# Fitting a minibinder to an ester cyclase

This site on an ester cyclase from unclassified Chloroflexota poses a problem of mixed chemistry. Aromatic and aliphatic side chains lie among charged groups and loop backbone, so a binder must cover greasy surface without stranding polar atoms. The starting design is a helical minibinder of 94 residues.

Target sequence: MTITENKTLVRRYFEEAFYNPEICDQIFAPQIPWHTINRAIHPNFISTPQDEKAAFARHQTLWGGWSEAIDEMIAEGDRVMVRWSFNGSHQGEYLGIPPTHKPVSFAGIYIFRIQDGRIAEVWNLWDQLGEWQQLGILPDTGELLTQAKVRVVNSISSSED

Starting binder: PPYSNPASYKIQQAIAGVFQLLMRARGDGPNSKKVKEQIQAIIDVLEDAVDDIEDEEYRELIRELIELLKKRKKNNTADVRRQLRDVILYILFI

A model of the two together, with the target as the first chain:
Amino acid sequence: MTITENKTLVRRYFEEAFYNPEICDQIFAPQIPWHTINRAIHPNFISTPQDEKAAFARHQTLWGGWSEAIDEMIAEGDRVMVRWSFNGSHQGEYLGIPPTHKPVSFAGIYIFRIQDGRIAEVWNLWDQLGEWQQLGILPDTGELLTQAKVRVVNSISSSED
Amino acid sequence: PPYSNPASYKIQQAIAGVFQLLMRARGDGPNSKKVKEQIQAIIDVLEDAVDDIEDEEYRELIRELIELLKKRKKNNTADVRRQLRDVILYILFI
């Protein structure tokens, strides 16, 4: 496929899949190695169109006003990279957090490998820190930095004598 | 979308649960039955997943977290809460 065709395919993921998860059968390969580049406690897995349909169906219950914008799209060879931003209202139980009804916004990067006209491999990284701060799971950045300094001081103190 | 992997979602929910525990139960004193059950649920998820974590350093941090959660279930002291906070923040920033 051409670079233009690869970009068009990836645009369908961002613009259509949340609202019509059935397109996952058209845009994804039967098995998709899916890499969450965030810390290693995101185990690698091989996704399927059915897994991705189920994931979008879950997200439909969690968010009001889902918006996933393509901020930049770059392609070379069989790769497409998207810098994206998400906006939504937290309306369902998410990560064990009852709905807060507050706006949540964060950004990330996807890299897609295209093969035989389908998305065949994915790398994803997103601002999980910002996501968790807005959900009330983590304190704001200033408080986190203060707590990090305390850990360093305690480690130095415990190693003396 | 984020958390497409159900195993990853469960691990992340467990980590989020630790932070929620620390924010709600800040004072000293014995744990309620509900808090003990919440802590045990977190431990169960992490124990089921820990051997599948590929990064050795991260795997050992999760094992340390599990042991601290067992202590926290038995005794809610400021020292245990501080150690839990330190480990969970370290997990997020290394």

Every structure and outcome here is predicted by computation, and none is measured. Each trial edits the template, the best design so far, and is compared with it. Edits always refer to the binder.

## Trial 1

The edits are P2L, Y9W, Q13Y and A16Y. In the template, P2 touches target H59 and W126, Y9 hydrogen-bonds to the target's L95 backbone, Q13 lies against target L95 and G96, and A16 meets target W132 and I137.

The result is a large predicted loss. L2 reaches target W84 and F106, but W9 lacks the hydrogen bond, Y16 leaves W132, and binder Y3 slips off target Y94 and L95. Three enlarged side chains on the first helix may be more than this surface accommodates.

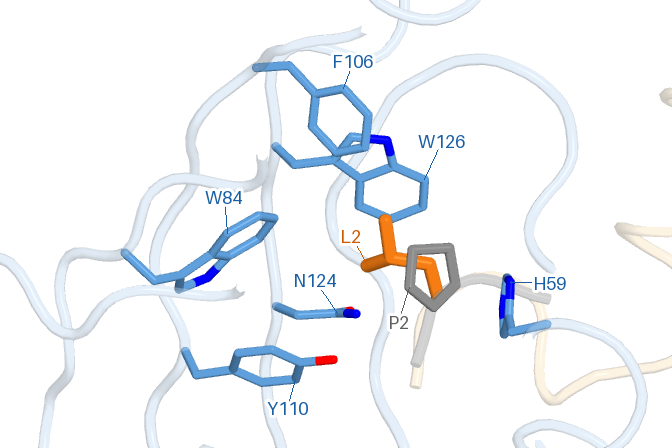
P2L is shown by target H59, W84, F106 and W126, with the old side chain gray, the new one orange and the target's residues blue. Dashes in these pictures mark polar contacts in a single prediction; the text goes by what most predictions agree on, which may be fewer bonds.

## Trial 2

I11L alters a first-helix residue resting on target I41 and P43. Y58F removes the hydroxyl from a third-helix tyrosine that hydrogen-bonds to target R39 and touches I41.

This design is predicted to bind better and becomes the template. L11 keeps only P43, while F58 lies against A40 and I41. Elsewhere, binder Y3 gains a hydrogen bond to target Q128, and binder F19 reaches target W132. The bond to R39 appears dispensable, though neither edit can be credited alone.

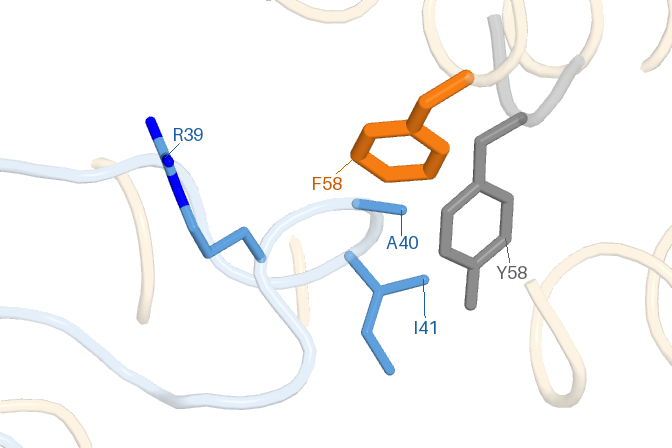
Y58F is shown beside target R39, A40 and I41.

## Trial 3

N5I, A16V, F19Y and D86K come together. N5 touches target F45, A16 and F19 share target W132 and I137, and D86, on the fourth helix, meets target R151.

Predicted affinity falls, and the pose shifts. V16 adds target L95 and I97, but Y19 retains only L138, and I5 and K86 find no steady partner. A hydroxyl may suit the greasy patch poorly, and lysine brings a positive charge where aspartate complemented arginine.

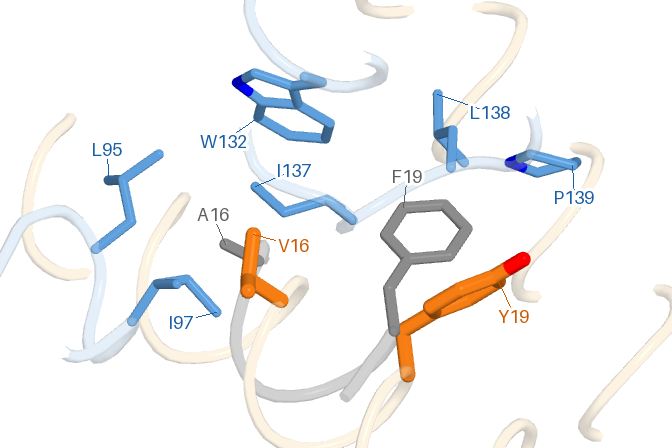
A16V and F19Y are shown among target L95, I97, W132, I137 and L138.

## Trial 4

This trial combines P2F, S8A, Q13K and M23F. P2 sits by target H59 and W126, and Q13 by target L95 and G96. S8 only grazes target H42, as M23 does G136 and I137.

The combination ranks better, and all four edits are carried forward. F2 keeps its backbone hydrogen bond to H59 and extends among target W66, F86, F106 and W126, while F23 reaches target P139 and Q147. K13 stays on L95, and A8 brushes P43. Filling an aromatic pocket with a ring is a plausible source of the gain, although the effect is not isolated.

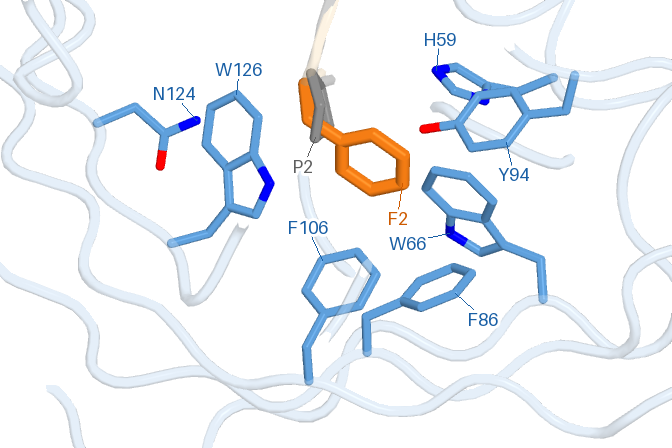
P2F is shown with target H59, W66, F86, F106 and W126.

## Trial 5

The edits are P1D, N5D, Q20E and L61I. P1 rests against target A55, F56 and H59, N5 against F45, and Q20 against I97. L61 has no steady partner.

The design is predicted to bind far worse. D1 forms hydrogen bonds but loses F56 and brings its negative charge close to target E52. D5 stays on F45, E20 hardly reaches I97, and I61 remains out of contact. Repulsion, with the cost of desolvating acids beside nonpolar surface, probably contributes.

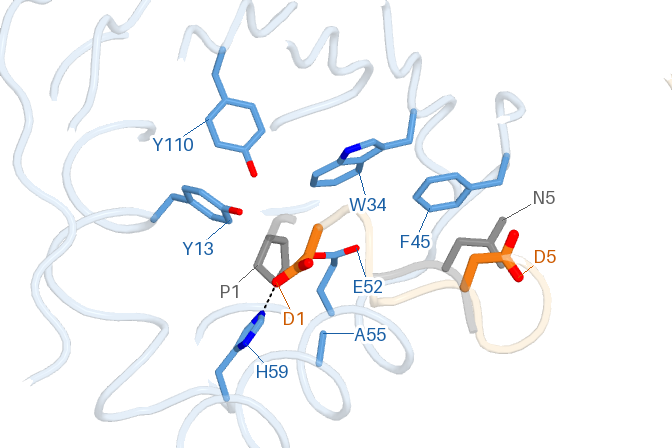
P1D and N5D are shown near target F45, E52, A55 and H59.

## Trial 6

R24K replaces a loop arginine that hydrogen-bonds to the target's G136 backbone. F58S replaces the ring lying against target A40 and I41.

The pair is expected to enhance affinity and joins the template. K24 only skims G136, and S58 keeps I41, which binder I53 and I62 now also touch. A smaller side chain may let these neighbors close around I41, but the lysine's share is unknown.

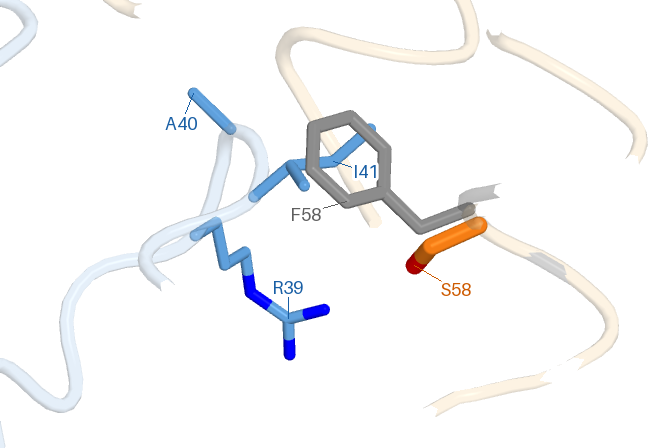
F58S is shown beside target R39, A40 and I41.

## Trial 7

P1M lengthens the terminal residue that touches target A55, F56 and H59. K24H changes the lysine at the edge of target G136.

Together they give a predicted loss. M1 adds backbone hydrogen bonds to target Y13, E52 and Y110, and H24 bonds to the G136 backbone. However, M1 also reaches target W66, which binder F2 gives up. The two side chains may compete for one pocket.

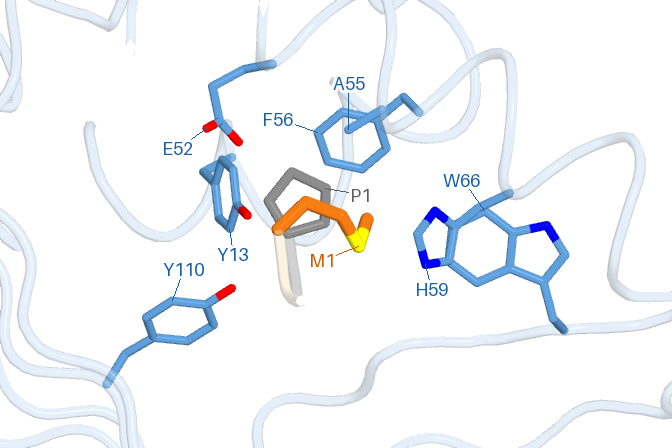
P1M is shown with target Y13, E52, F56, H59, W66 and Y110.

## Trial 8

Y3F, S4L, F19V and L89A are tried together. Y3 lies against target Y94, L95 and W126 and hydrogen-bonds to E131 and W132. S4 bonds to target E52, F19 covers target W132, I137 and L138, and L89 brushes target L144.

Predicted affinity falls sharply in a shifted pose. F3 moves toward target W34 and F45, and L4 goes to Y94. V19 loses W132, and A89 has no steady contact. Removing two hydroxyls probably takes away polar anchors that orient the terminal loop.

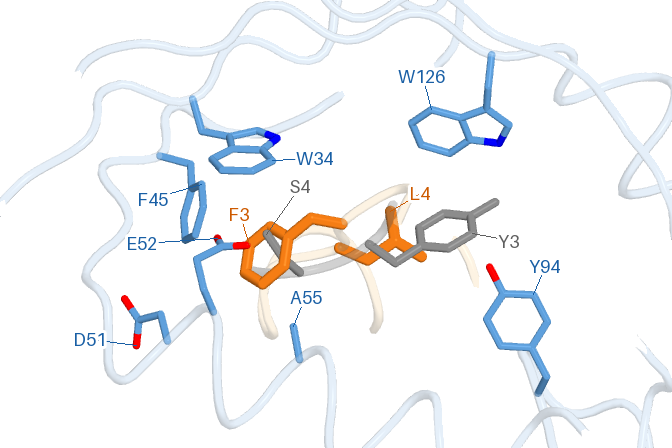
Y3F and S4L are shown with target W34, F45, E52, Y94 and W126.

## Trial 9

Y3S and S4G shorten the same two residues, which hydrogen-bond to target E131 and W132, and to E52, respectively.

This version ranks worse, and again the pose moves. S3 bonds to target S47 beside W34 and F45, G4 bonds through its backbone to S47 and E52, and binder P1 leaves target A55, F56 and H59. Serine offers a hydroxyl but probably lacks the reach and ring surface to stand in for tyrosine.

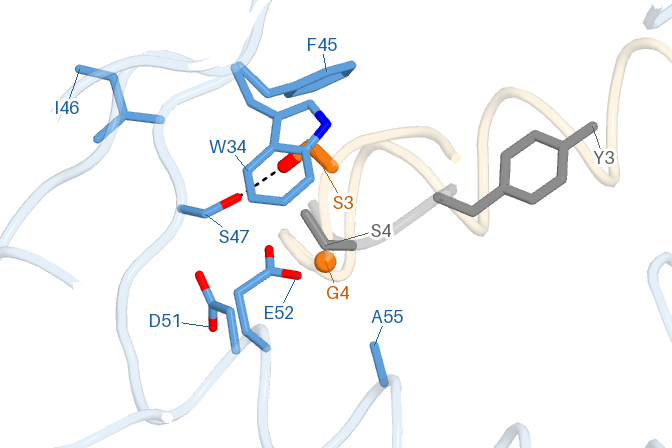
Y3S and S4G are shown near target W34, F45, S47 and E52, with the old binder superposed on the new pose.

## Trial 10

The edits are N5Y, K13W, F23H and I94W. The original residues touch target F45, L95, Q147 and I41, in that order.

The set is expected to reduce affinity. Y5 and W13 gain no new partners despite their size. H23 trades Q147 for a hydrogen bond to the target's I137 backbone, and W94 leaves I41 and only grazes R39. The extra bulk seems to buy little while useful packing is lost.

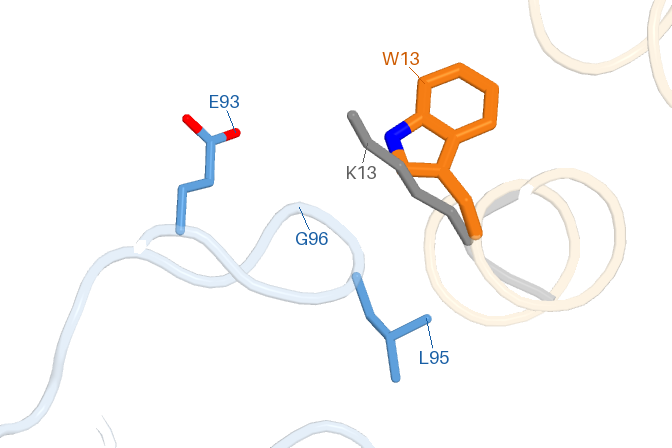
K13W is shown beside target E93, L95 and G96.

## Trial 11

Y3D, A16K, F93Y and I94T span both ends of the binder. Y3 bonds to target E131 and W132, and A16 touches W132 and I137. The backbone of F93 bonds to target R39, and I94 meets target I41.

A large predicted loss follows, with a changed pose. D3 bonds to target Y94 and keeps W126 but loses tyrosine's other partners. K16 bonds to the L95 backbone amid nonpolar side chains. Y93 moves to target L129, and T94 leaves I41, as do binder I53 and S58. Placing charges in largely hydrophobic surroundings is a likely cost.

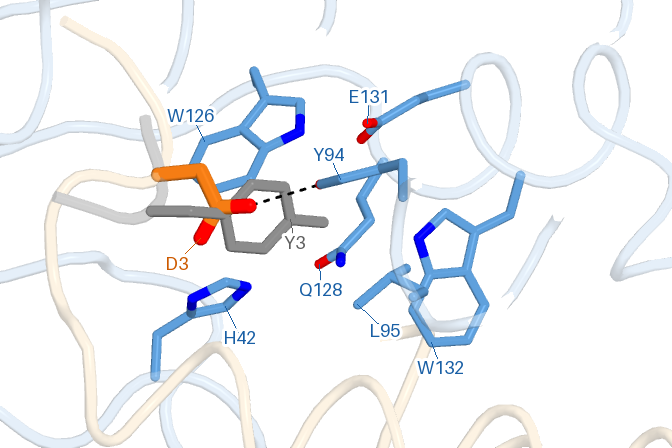
Y3D is shown with target Y94, L95, W126, E131 and W132.

## Trial 12

P1A, Q12N, I15V and L92I are modest changes in size or shape. P1 touches target A55, F56 and H59. Q12 hydrogen-bonds to target H42, Q128 and the backbone of A40 and I41. I15 meets target W132, and L92 meets L138.

The design is predicted to bind worse. A1 gains backbone hydrogen bonds but loses A55 and H59, and N12 no longer bonds to A40 or H42. V15 keeps W132, while I92 moves to W132 and N38. Asparagine may be too short to span glutamine's network.

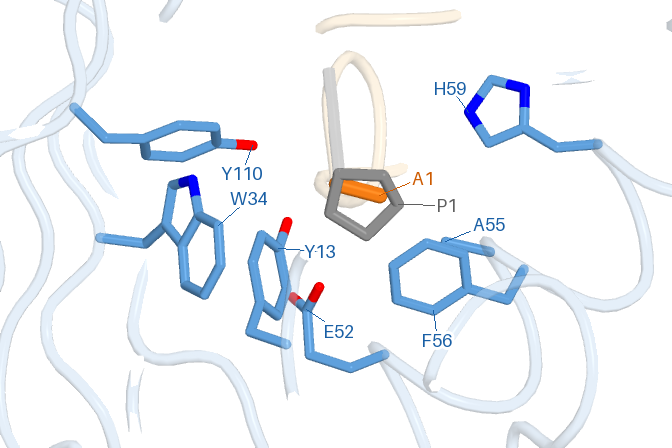
P1A is shown near target Y13, E52, A55, F56 and H59.

## Trial 13

Y3S removes the ring between target L95, W126 and E131. S58F restores a ring where serine touches target I41.

Predicted affinity drops. S3 bonds to target Y94 and, through its backbone, to target R58. Binder F58 regains A40, but binder I53 and I62 lose I41. This mirrors trial 6 and supports crowding at position 58, though losing the tyrosine could also explain the result.

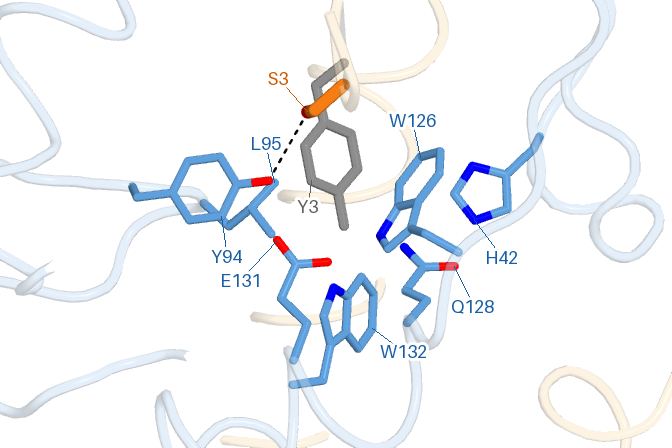
Y3S is shown with target Y94, L95, W126, E131 and W132.

## Trial 14

P1M is paired with L22I. P1 rests on target A55, F56 and H59, whereas L22 makes no steady contact.

The pair ranks worse. I22 stays out of contact, and M1 repeats its contacts from trial 7. Binder F2 gains target W84 but again loses W66, along with its hydrogen bond to H59. The recurrence strengthens the inference that methionine displaces its neighbor.

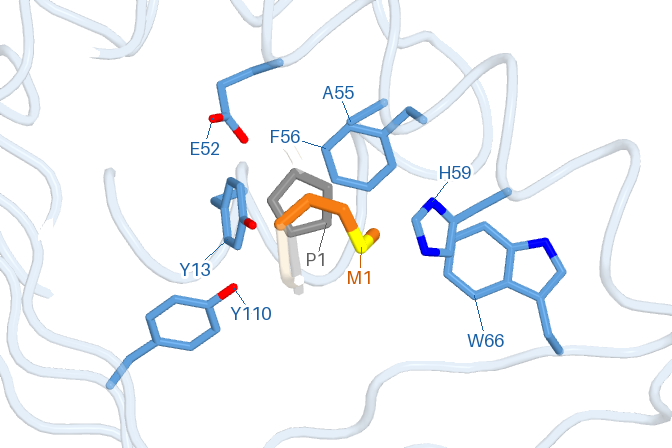
P1M is shown among target Y13, E52, A55, H59, W66 and Y110.

## Trial 15

The edits are L11Y, E54S, I91Y and F93Y. L11 touches target P43, E54 grazes N44, I91 meets I41, and the F93 backbone bonds to R39.

These edits are expected to reduce affinity, and the pose shifts. Y11 spreads across target I41, H42 and P43, S54 bonds to N44, Y91 bonds to the R39 backbone, and Y93 only brushes L144. Meanwhile, binder F2 loses target H59 and W66. Added bulk along the I41 loop may lever the terminus out of position.

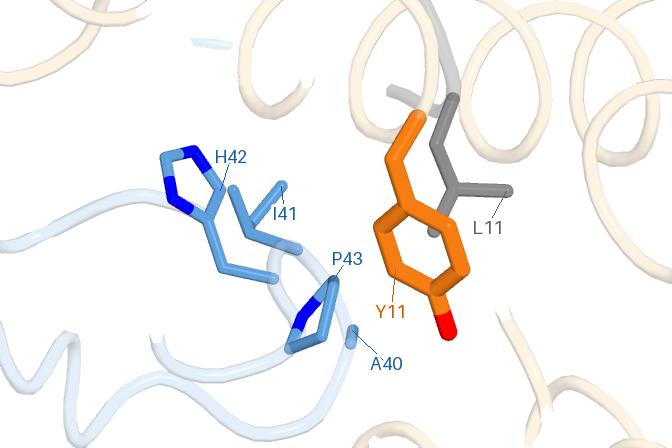
L11Y is shown beside target A40, I41, H42 and P43.

## Trial 16

P1F, F2E and Y3S rewrite the terminus, alongside R63K. P1 touches target A55, F56 and H59, F2 fills the aromatic pocket, and Y3 bonds to target E131 and W132. R63 has no steady partner.

The design ranks far worse. F1 takes over the pocket, E2 forms a salt bridge with target R58, S3 makes only glancing contact, and K63 makes no steady one. Filling the pocket is apparently insufficient when the neighboring residues lose their places.

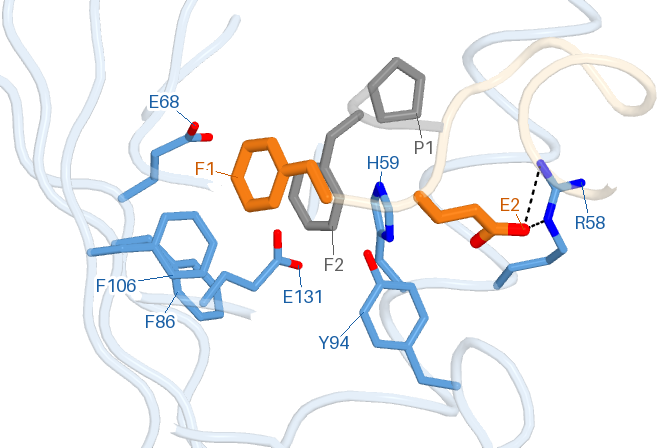
F2E and P1F are shown with target R58, H59, F86, Y94 and F106, with the old binder superposed on the new pose.

## Trial 17

Q20L changes a residue touching target I97. F93Y adds a hydroxyl to the residue whose backbone bonds to target R39.

Predicted affinity is essentially unchanged, and the template stays. L20 adds target I137, and Y93 keeps the backbone bond. Both positions appear tolerant, so F93Y alone probably does not explain trials 11 and 15.

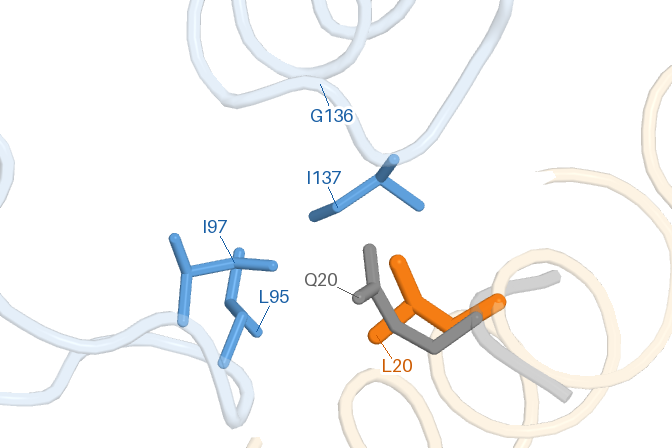
Q20L is shown near target L95, I97, G136 and I137.

## What this target wants

The best design comes from trial 6 and carries P2F, S8A, I11L, Q13K, M23F, R24K and Y58S. It is predicted to bind far better than the start, with a confidently modelled interface.

Final binder: PFYSNPAAYKLQKAIAGVFQLLFKARGDGPNSKKVKEQIQAIIDVLEDAVDDIEDEESRELIRELIELLKKRKKNNTADVRRQLRDVILYILFI

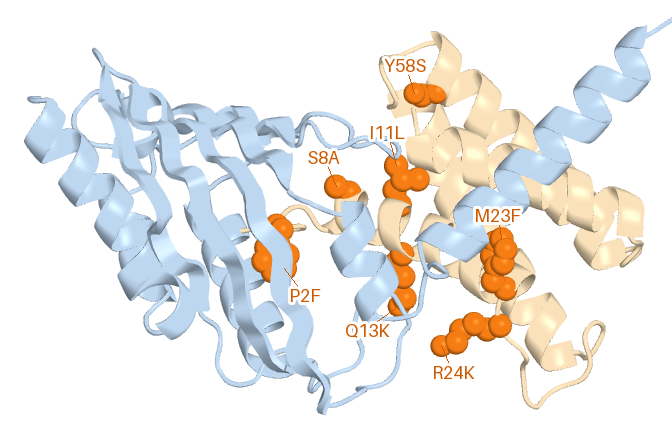
The whole final complex shows the target in pale blue and the binder in pale orange, with side chains that differ from the start as orange spheres.

Because edits came in groups, individual preferences remain inferences. At the binder's terminus, the predictions favor compact P1, F2 in the pocket of target W66, F86, F106 and W126, Y3 supplying both ring and hydroxyl near target E131 and W132, and S4 bonding to target E52.

Along the first helix, they favor Y9 against target L95, Q12 with its full polar reach, and small A16 with nonpolar I15 and F19 around target W132. Target I41 appears best served by a small residue at binder position 58, surrounded by aliphatic side chains, and target R151 by an acid at binder position 86.

The predictions disfavor an acid near target E52, charges against hydrophobic patches, crowding on the first helix, and new contacts won by displacing F2 or Y3.